Q: The target is a PadR family transcriptional regulator from Acidobacteriota: MEPLSEAVLFILLSLAEQPRHGYSILKDVEEMSAGRVLLSTGTLYGALRRLLEDRWIERVKQQDTTRGKVAYRLTGSGLTRVQHEMERMKHITRLARVRVAAKEA

The starting nanobody, numbered sequentially, is: EVQLQASGGGLVQPGGSLRLSCAASGITISNAFMSWYRQAPGKQREVVATIVDEGVVMYQDSVEGRFTISRDMAKNTVYLQMNSLKPEDTAVYFCNAEITDGDPVQYWGQGTQVTVSS

Backbone model:
Amino acid sequence: MEPLSEAVLFILLSLAEQPRHGYSILKDVEEMSAGRVLLSTGTLYGALRRLLEDRWIERVKQQDTTRGKVAYRLTGSGLTRVQHEMERMKHITRLARVRVAAKEA
Amino acid sequence: EVQLQASGGGLVQPGGSLRLSCAASGITISNAFMSWYRQAPGKQREVVATIVDEGVVMYQDSVEGRFTISRDMAKNTVYLQMNSLKPEDTAVYFCNAEITDGDPVQYWGQGTQVTVSS
Repeated sequence: MEPLSEAVLFILLSLAEQPRHGYSILKDVEEMSAGRVLLSTGTLYGALRRLLEDRWIERVKQQDTTRGKVAYRLTGSGLTRVQHEMERMKHITRLARVRVAAKEA
Repeated sequence: EVQLQASGGGLVQPGGSLRLSCAASGITISNAFMSWYRQAPGKQREVVATIVDEGVVMYQDSVEGRFTISRDMAKNTVYLQMNSLKPEDTAVYFCNAEITDGDPVQYWGQGTQVTVSS
């Protein structure tokens, strides 16, 4: 199973908190990453398209006067994928602690 | 070679309207994510609107309901209709094209000044 890119991980984490439309995701990812992940709109919507195809996120139907405004939310399978990524990171962190402690000794 | 020519800026009173145009050459706009950005004096450049396809658009919260992004495929041109303009909309507006069907590449147009002042 291939690791999630940092951008994809932050997009999924943003949607784990609450449903969001594209502008809100873009701002939230910038904030969560302390400015290290700056998404262009093309990168954002390219990623959203792929996440929809994988069924990790879904569109939320919102009735308003602005056509084309779309909100997204994390699906159950998307949450499972994030949780799997979290377990992978826990394992890496455990290994890192051992190796860093050996260097400091 | 990709060129984006933005035009349609100007001086307008609060509550007025302007329509910005971005004529593209060297790319076909249906192959790109087309956006309008703006930069006010002393501020960072920010996205205003993006059109992904006919059914999906994005707007910055502050312009929601007042601005409309659209495109004309026959003219290879993207538009930003700006209604109910406010002094805080004063900025240089930039057209941007992003192509992602290979190496992600952004192209920027020359800015066009929009000034909203009484």

A: All structures and outcomes here come from prediction, not measurement.

Q: Assess whether p.Thr50His+p.Val57Leu damages binding to the target.

A: It does; predicted binding suffers badly. In CDR2, binder Thr50 hydrogen-bonds to and rests against target Thr41, while binder Val57 pairs backbones with target Gly68. The variant has no reliable placement. Either larger side chain might crowd its site, and the starting sequence remains the working design.

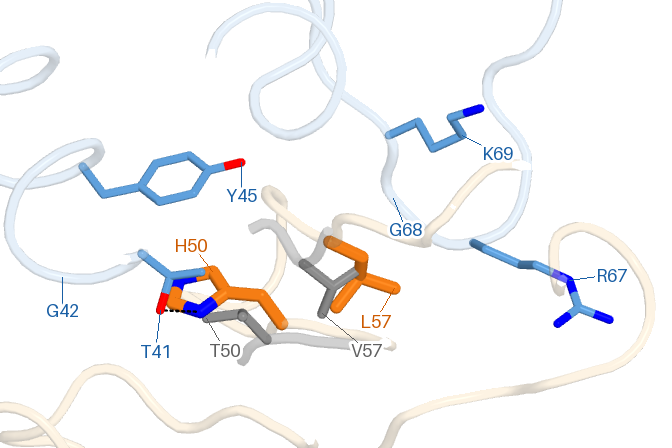
Replacements p.Thr50His+p.Val57Leu near target Thr41 and Gly68, with old side chains gray, new ones orange and target residues blue. In every panel, a dashed line is a polar contact in that particular model; the text follows the consensus of the predictions, so the two can differ.

Q: Assume p.Phe33Pro+p.Val56Leu were introduced. Is binding predicted to drop?

A: Yes, steeply. Binder Phe33 in CDR1 lies against target Gly42 and Tyr45, whereas binder Val56 in CDR2 only grazes the target. No convincing complex emerges. Proline removes the aromatic face and constrains the backbone, a plausible but unisolated cause.

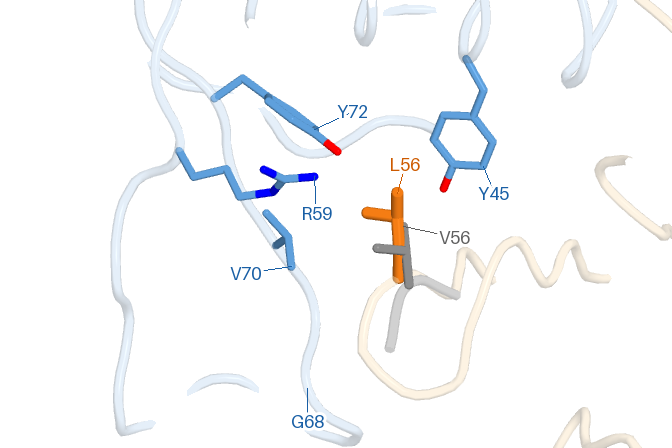
Replacement p.Val56Leu near target Tyr45 and Val70.

Q: Does p.Val57His+p.Met58Thr make the association less stable?

A: Yes, much less stable in the prediction, with no dependable binding position. Binder Met58 in CDR2 nestles among target Gly22, Tyr23, Thr41 and Tyr45. Threonine may be too short to fill that space, though histidine could also disturb the pairing with target Gly68.

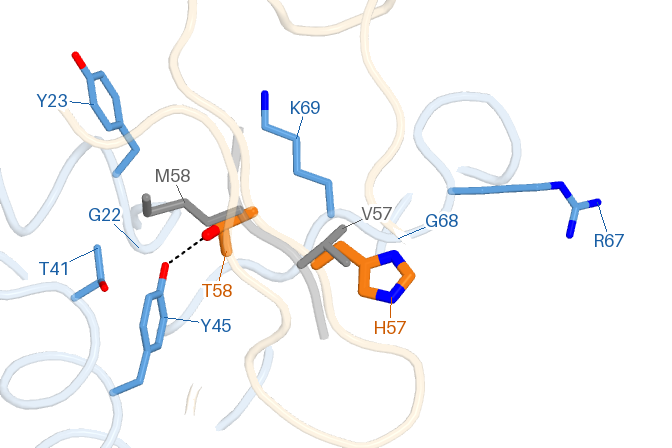
Replacements p.Val57His+p.Met58Thr near target Tyr23, Tyr45 and Gly68.

Q: Which better describes p.Met58Gln+p.Gln106Tyr: a stronger binder than the working design, or a weaker one?

A: A far weaker predicted binder, with an unresolved placement. Binder Gln106 in CDR3 merely brushes target Ser40, so suspicion falls more on binder Met58. Glutamine has similar reach but puts a polar amide between the target's tyrosines.

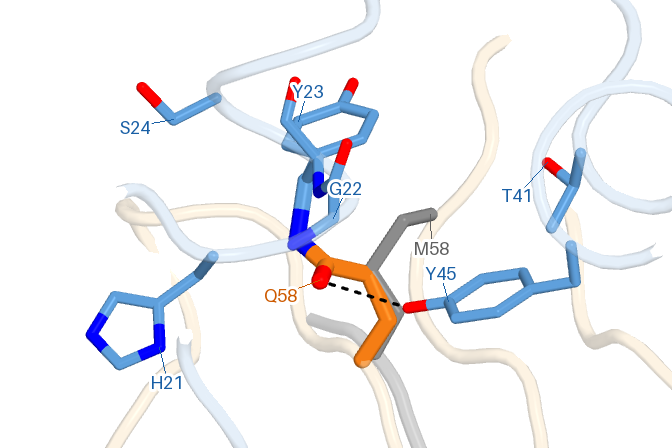
Replacement p.Met58Gln near target Tyr23, Thr41 and Tyr45.

Q: Is the p.Ser35Asn variant a stronger binder?

A: No, it's predicted to be weaker. Binder Ser35 in CDR1 hydrogen-bonds to target Thr41. Asparagine can also form hydrogen bonds, but the variant cannot be placed with confidence, suggesting limited room here.

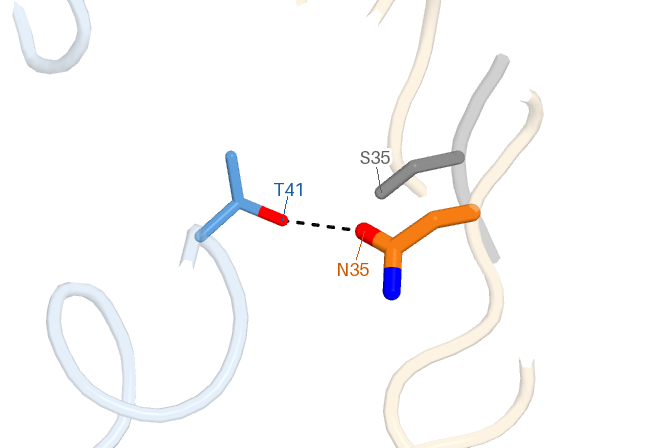
Replacement p.Ser35Asn near target Thr41.

Q: Assess whether p.Phe33Tyr damages binding.

A: It does; predicted binding suffers, and the bound arrangement becomes uncertain. Tyrosine only adds a hydroxyl to the binder ring that covers target Gly42 and Tyr45. That group may lack space or a polar partner.

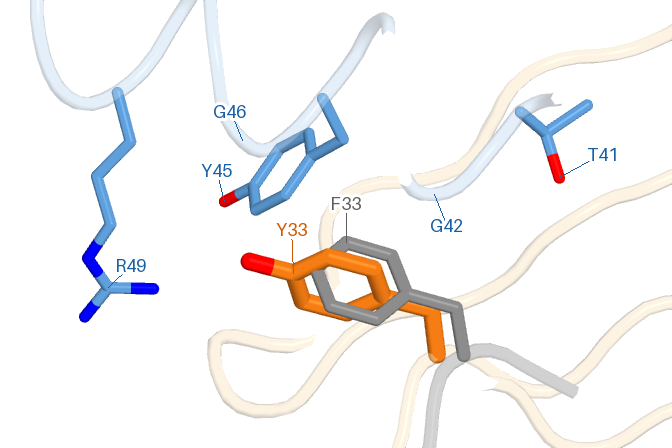
Replacement p.Phe33Tyr near target Gly42 and Tyr45.

Q: Assume p.Ser35Pro+p.Val57Ser were introduced. Is binding predicted to drop?

A: Yes, it drops, leaving no trustworthy complex. Proline lacks a hydroxyl for target Thr41, and serine offers less nonpolar surface against target Gly68. Either could be responsible.

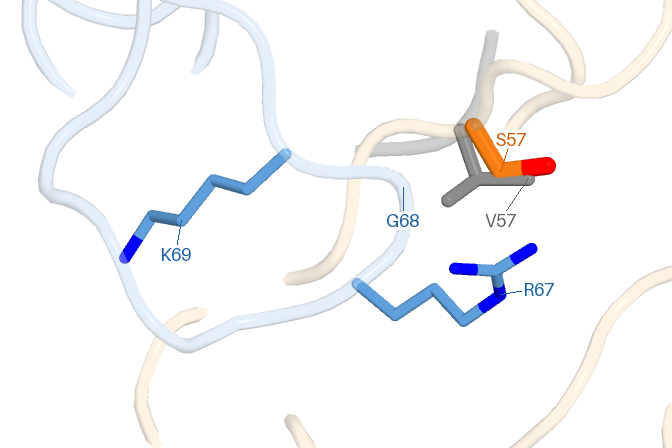
Replacement p.Val57Ser near target Arg67, Gly68 and Lys69.

Q: Does p.Tyr59Leu make the association less stable?

A: No, the predicted association becomes more stable, and this becomes the working design. In CDR2, binder Tyr59 skims target Tyr23; leucine skims both that residue and target Lys69. Binder Asp61 gains a salt bridge to target Lys69, while target Thr41 loses its hydrogen bond with binder Ser35 and its packing with binder Val47. The benefit may come indirectly, from a small shift in fit.

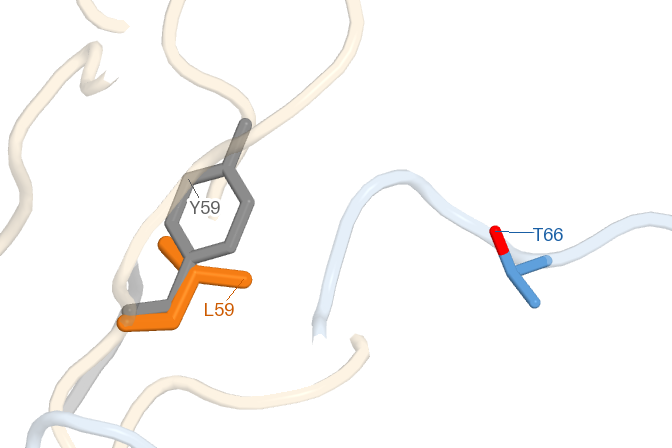
Replacement p.Tyr59Leu near target Thr66.

Q: Is p.Val52Arg+p.Val57Asp a stronger binder than the working design, or a weaker one?

A: A much weaker one, by prediction, with no credible placement. Binder Val52 in CDR2 leans on target Tyr45, and binder Val57 on target Gly68. Both nonpolar side chains become charged, and the arginine might also be repelled by target Arg49.

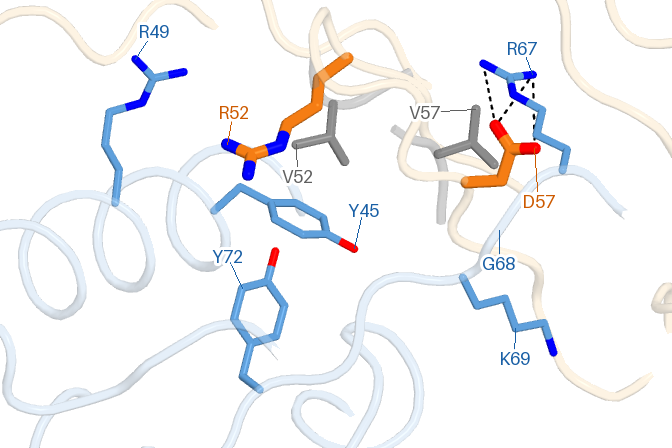
Replacements p.Val52Arg+p.Val57Asp near target Tyr45, Arg49 and Gly68.

Q: Is the p.Val56Asn+p.Val57Thr variant a stronger binder?

A: No, it's predicted to be weaker. In the working design, binder Val56 rests on target Val70; asparagine loses that contact. Binder Thr57, despite its valine-like shape, gives up the backbone hydrogen bond to target Gly68 and only brushes it. The binder's grip on this target loop seems to loosen.

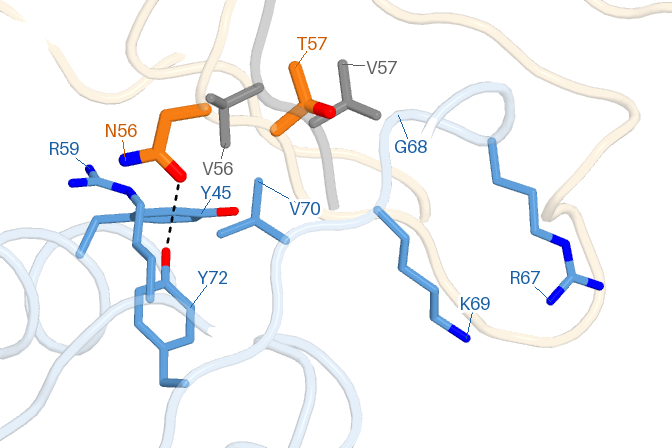
Replacements p.Val56Asn+p.Val57Thr near target Gly68 and Val70.

Q: Assess whether p.Val52Thr damages binding.

A: It does; predicted binding suffers. Threonine still meets target Tyr45, and binder Glu54 even gains a salt bridge with target Arg49. The contacts don't explain the decline, though a hydroxyl may suit the aromatic surface less than a methyl does.

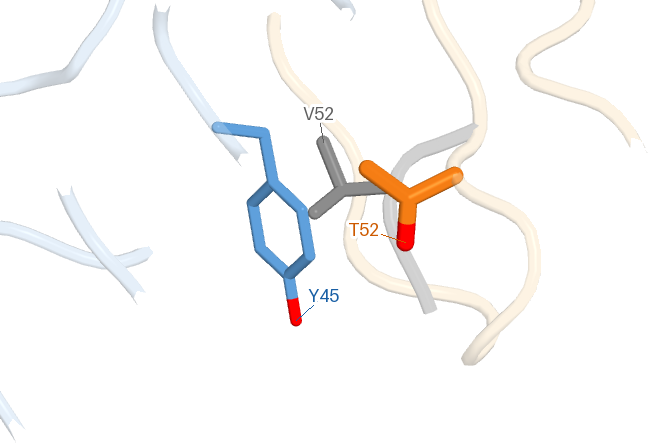
Replacement p.Val52Thr near target Tyr45.

Q: Assume p.Val56Asn alone were introduced. Is binding predicted to drop?

A: Yes, it drops. Asparagine keeps the contact with target Val70 this time, and binder Ser35 and Val47 regain theirs with target Thr41. An amide is probably a poorer partner for the target's valine. This replacement is harmful even without a change at binder position 57.

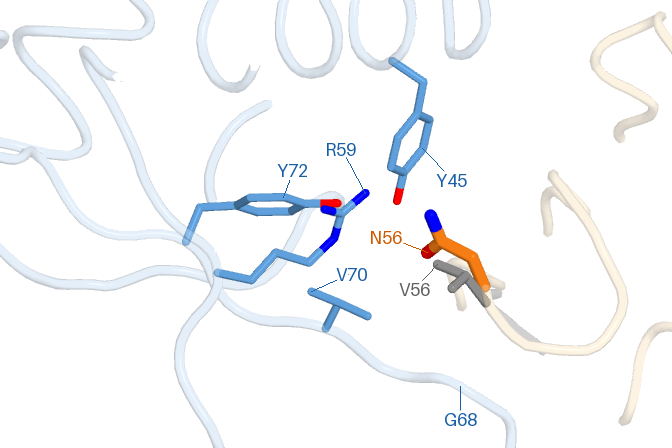
Replacement p.Val56Asn near target Tyr45 and Val70.

Q: Does p.Glu98Arg make the association less stable?

A: Yes, far less stable in the model, which finds no firm placement. Binder Glu98 in CDR3 hydrogen-bonds to target Ser40 and the backbone of target Gly42, against which it also sits. Arginine is longer, oppositely charged and a hydrogen-bond donor, so it probably cannot stand in for the carboxylate.

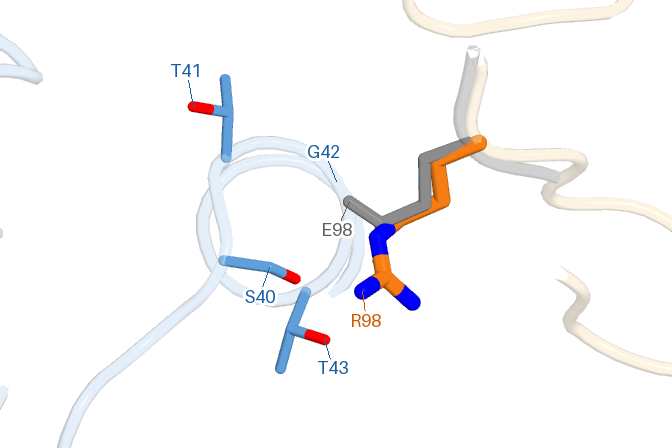
Replacement p.Glu98Arg near target Ser40 and Gly42, with the variant overlaid on the earlier design's pose.

Q: Which better describes p.Val52Leu: stronger than the working design, or weaker?

A: Much weaker in the prediction, with no well-defined complex. Leucine is nonpolar like valine but branches farther from the backbone. Its shape may fit poorly against target Tyr45; hydrophobicity alone seems insufficient.

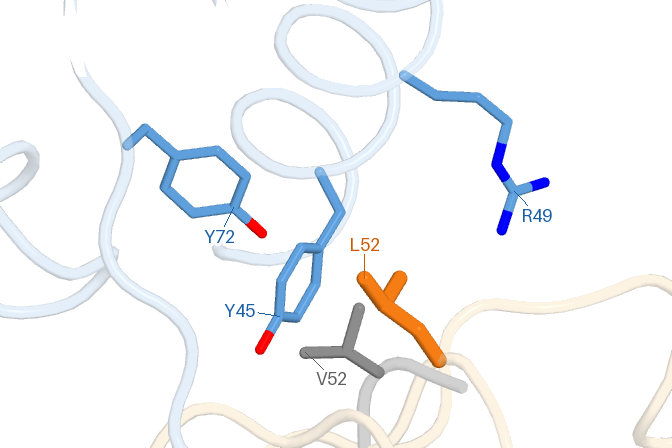
Replacement p.Val52Leu near target Tyr45 and Arg49.

Q: Is the p.Thr50Ser+p.Val52Phe variant a stronger binder?

A: Yes, it's predicted to be stronger, and it becomes the working design. Binder Ser50 preserves the hydrogen bond and packing with target Thr41, while binder Phe52 spans target Thr41, Gly42 and Tyr45. Binder Asp53 and Val56 now meet target Tyr45, and binder Val47 returns to target Thr41.

In exchange, binder Met58 leaves target Tyr23, binder Asp61 loses its salt bridge, and binder Glu98 loses its bond to the target backbone. A flat ring may fit where leucine does not, or serine may make room for it; neither replacement is tested alone.

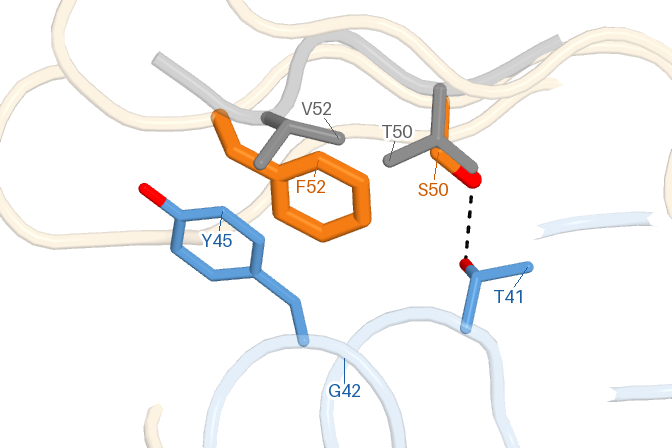
Replacements p.Thr50Ser+p.Val52Phe near target Thr41, Gly42 and Tyr45.

Q: Assess whether p.Met34Pro+p.Asp53Glu damages binding.

A: It doesn't; predicted binding improves, and both replacements join the working design. In CDR2, binder Asp53 touches target Tyr45 and forms a salt bridge with target Arg49. Glutamate keeps the bridge and hydrogen-bonds to the tyrosine, perhaps through its longer reach. Binder Glu98 recovers its bond to target Gly42. Neither residue at binder position 34 makes lasting target contact, but proline could reshape CDR1, so the credit cannot be assigned.

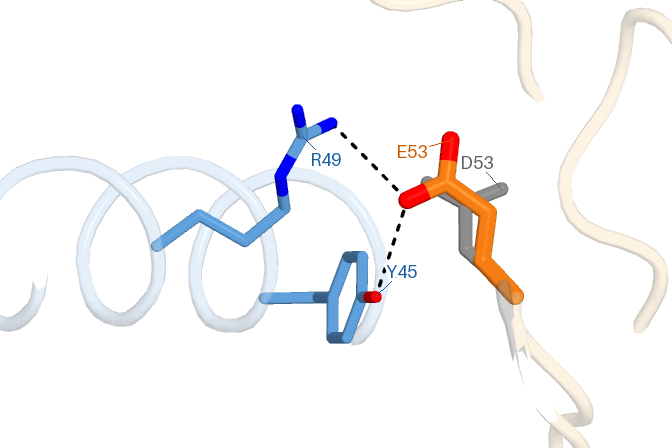
Replacement p.Asp53Glu near target Tyr45 and Arg49.

Q: Assume p.Phe33Leu+p.Pro104Thr were introduced. Is binding predicted to drop?

A: Yes, it drops. Binder Leu33 keeps target Gly42 but misses target Tyr45, and binder Thr104 in CDR3 loses proline's faint touch on target Thr43. Binder Phe52 and Glu98 lose their respective packing and hydrogen bond with target Gly42, and binder Glu53 its bond to target Tyr45. The ring may support its neighbors, although the loss of proline could also matter.

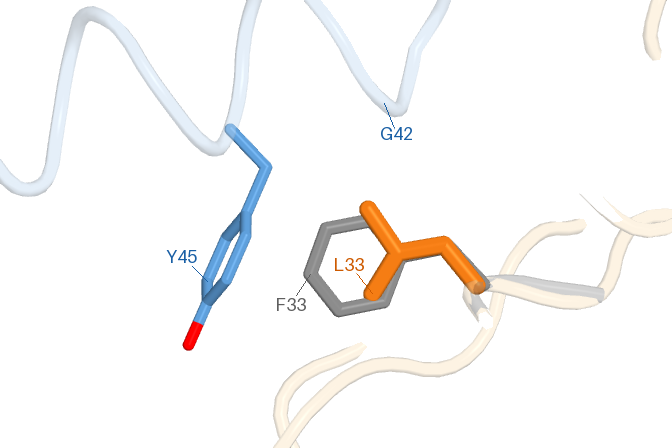
Replacement p.Phe33Leu near target Gly42 and Tyr45.

Q: Does p.Val56Leu make the association less stable?

A: Yes, the predicted association becomes less stable. Leucine touches target Tyr45 and Val70 just as valine does, but binder Phe52 comes away from target Gly42. The extra bulk may nudge CDR2 out of position.

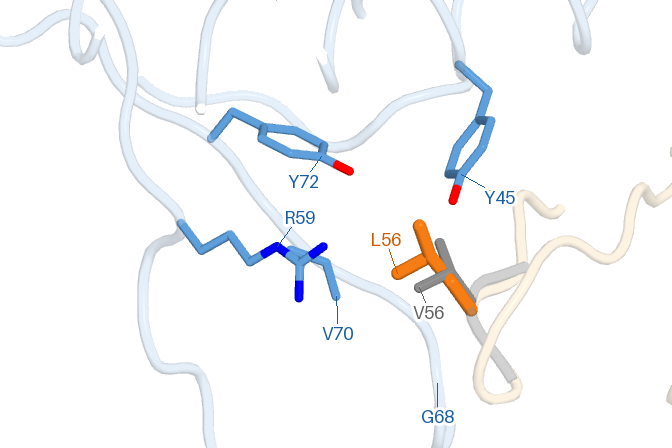
Replacement p.Val56Leu near target Tyr45 and Val70.

Q: Which design comes out best overall?

A: The one carrying p.Met34Pro+p.Thr50Ser+p.Val52Phe+p.Asp53Glu+p.Tyr59Leu. It has a confidently modelled interface and is predicted to bind far better than the start: EVQLQASGGGLVQPGGSLRLSCAASGITISNAFPSWYRQAPGKQREVVASIFEEGVVMLQDSVEGRFTISRDMAKNTVYLQMNSLKPEDTAVYFCNAEITDGDPVQYWGQGTQVTVSS

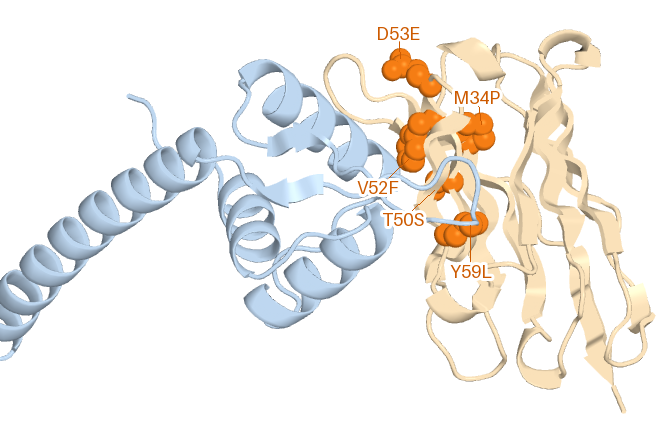
The final complex, with the target pale blue, the binder pale orange and side chains differing from the start as orange spheres.

Q: What does this target want from a binder?

A: The predictions favor close nonpolar cover over target Thr41, Gly42 and Tyr45, supplied by binder Phe33, Phe52 and Met58, with the support for Phe52 coming only alongside Ser50. Around that core they favor small hydroxyl side chains at binder positions 35 and 50 for target Thr41. Glutamate suits binder position 53, facing target Tyr45 and Arg49, and position 98, facing target Ser40, Gly42 and Thr43.

Along the target's loop, they favor compact valines at binder positions 56 and 57, the latter pairing backbones with target Gly68, and leucine at 59, which ends up against target Thr66. Binder framework residues complete the interface: Val47, Gln60 and Asp61 on target Tyr23, and Glu64 on target Thr66 and Lys69.

The predictions disfavor tyrosine at binder position 33, asparagine at 35, threonine or leucine at 52, asparagine or leucine at 56, and charge reversal at 98. Changes at binder positions 57 and 58 also fare poorly, though only combinations are tested. Shape appears to matter as much as chemical class, and an added contact does not guarantee better predicted binding.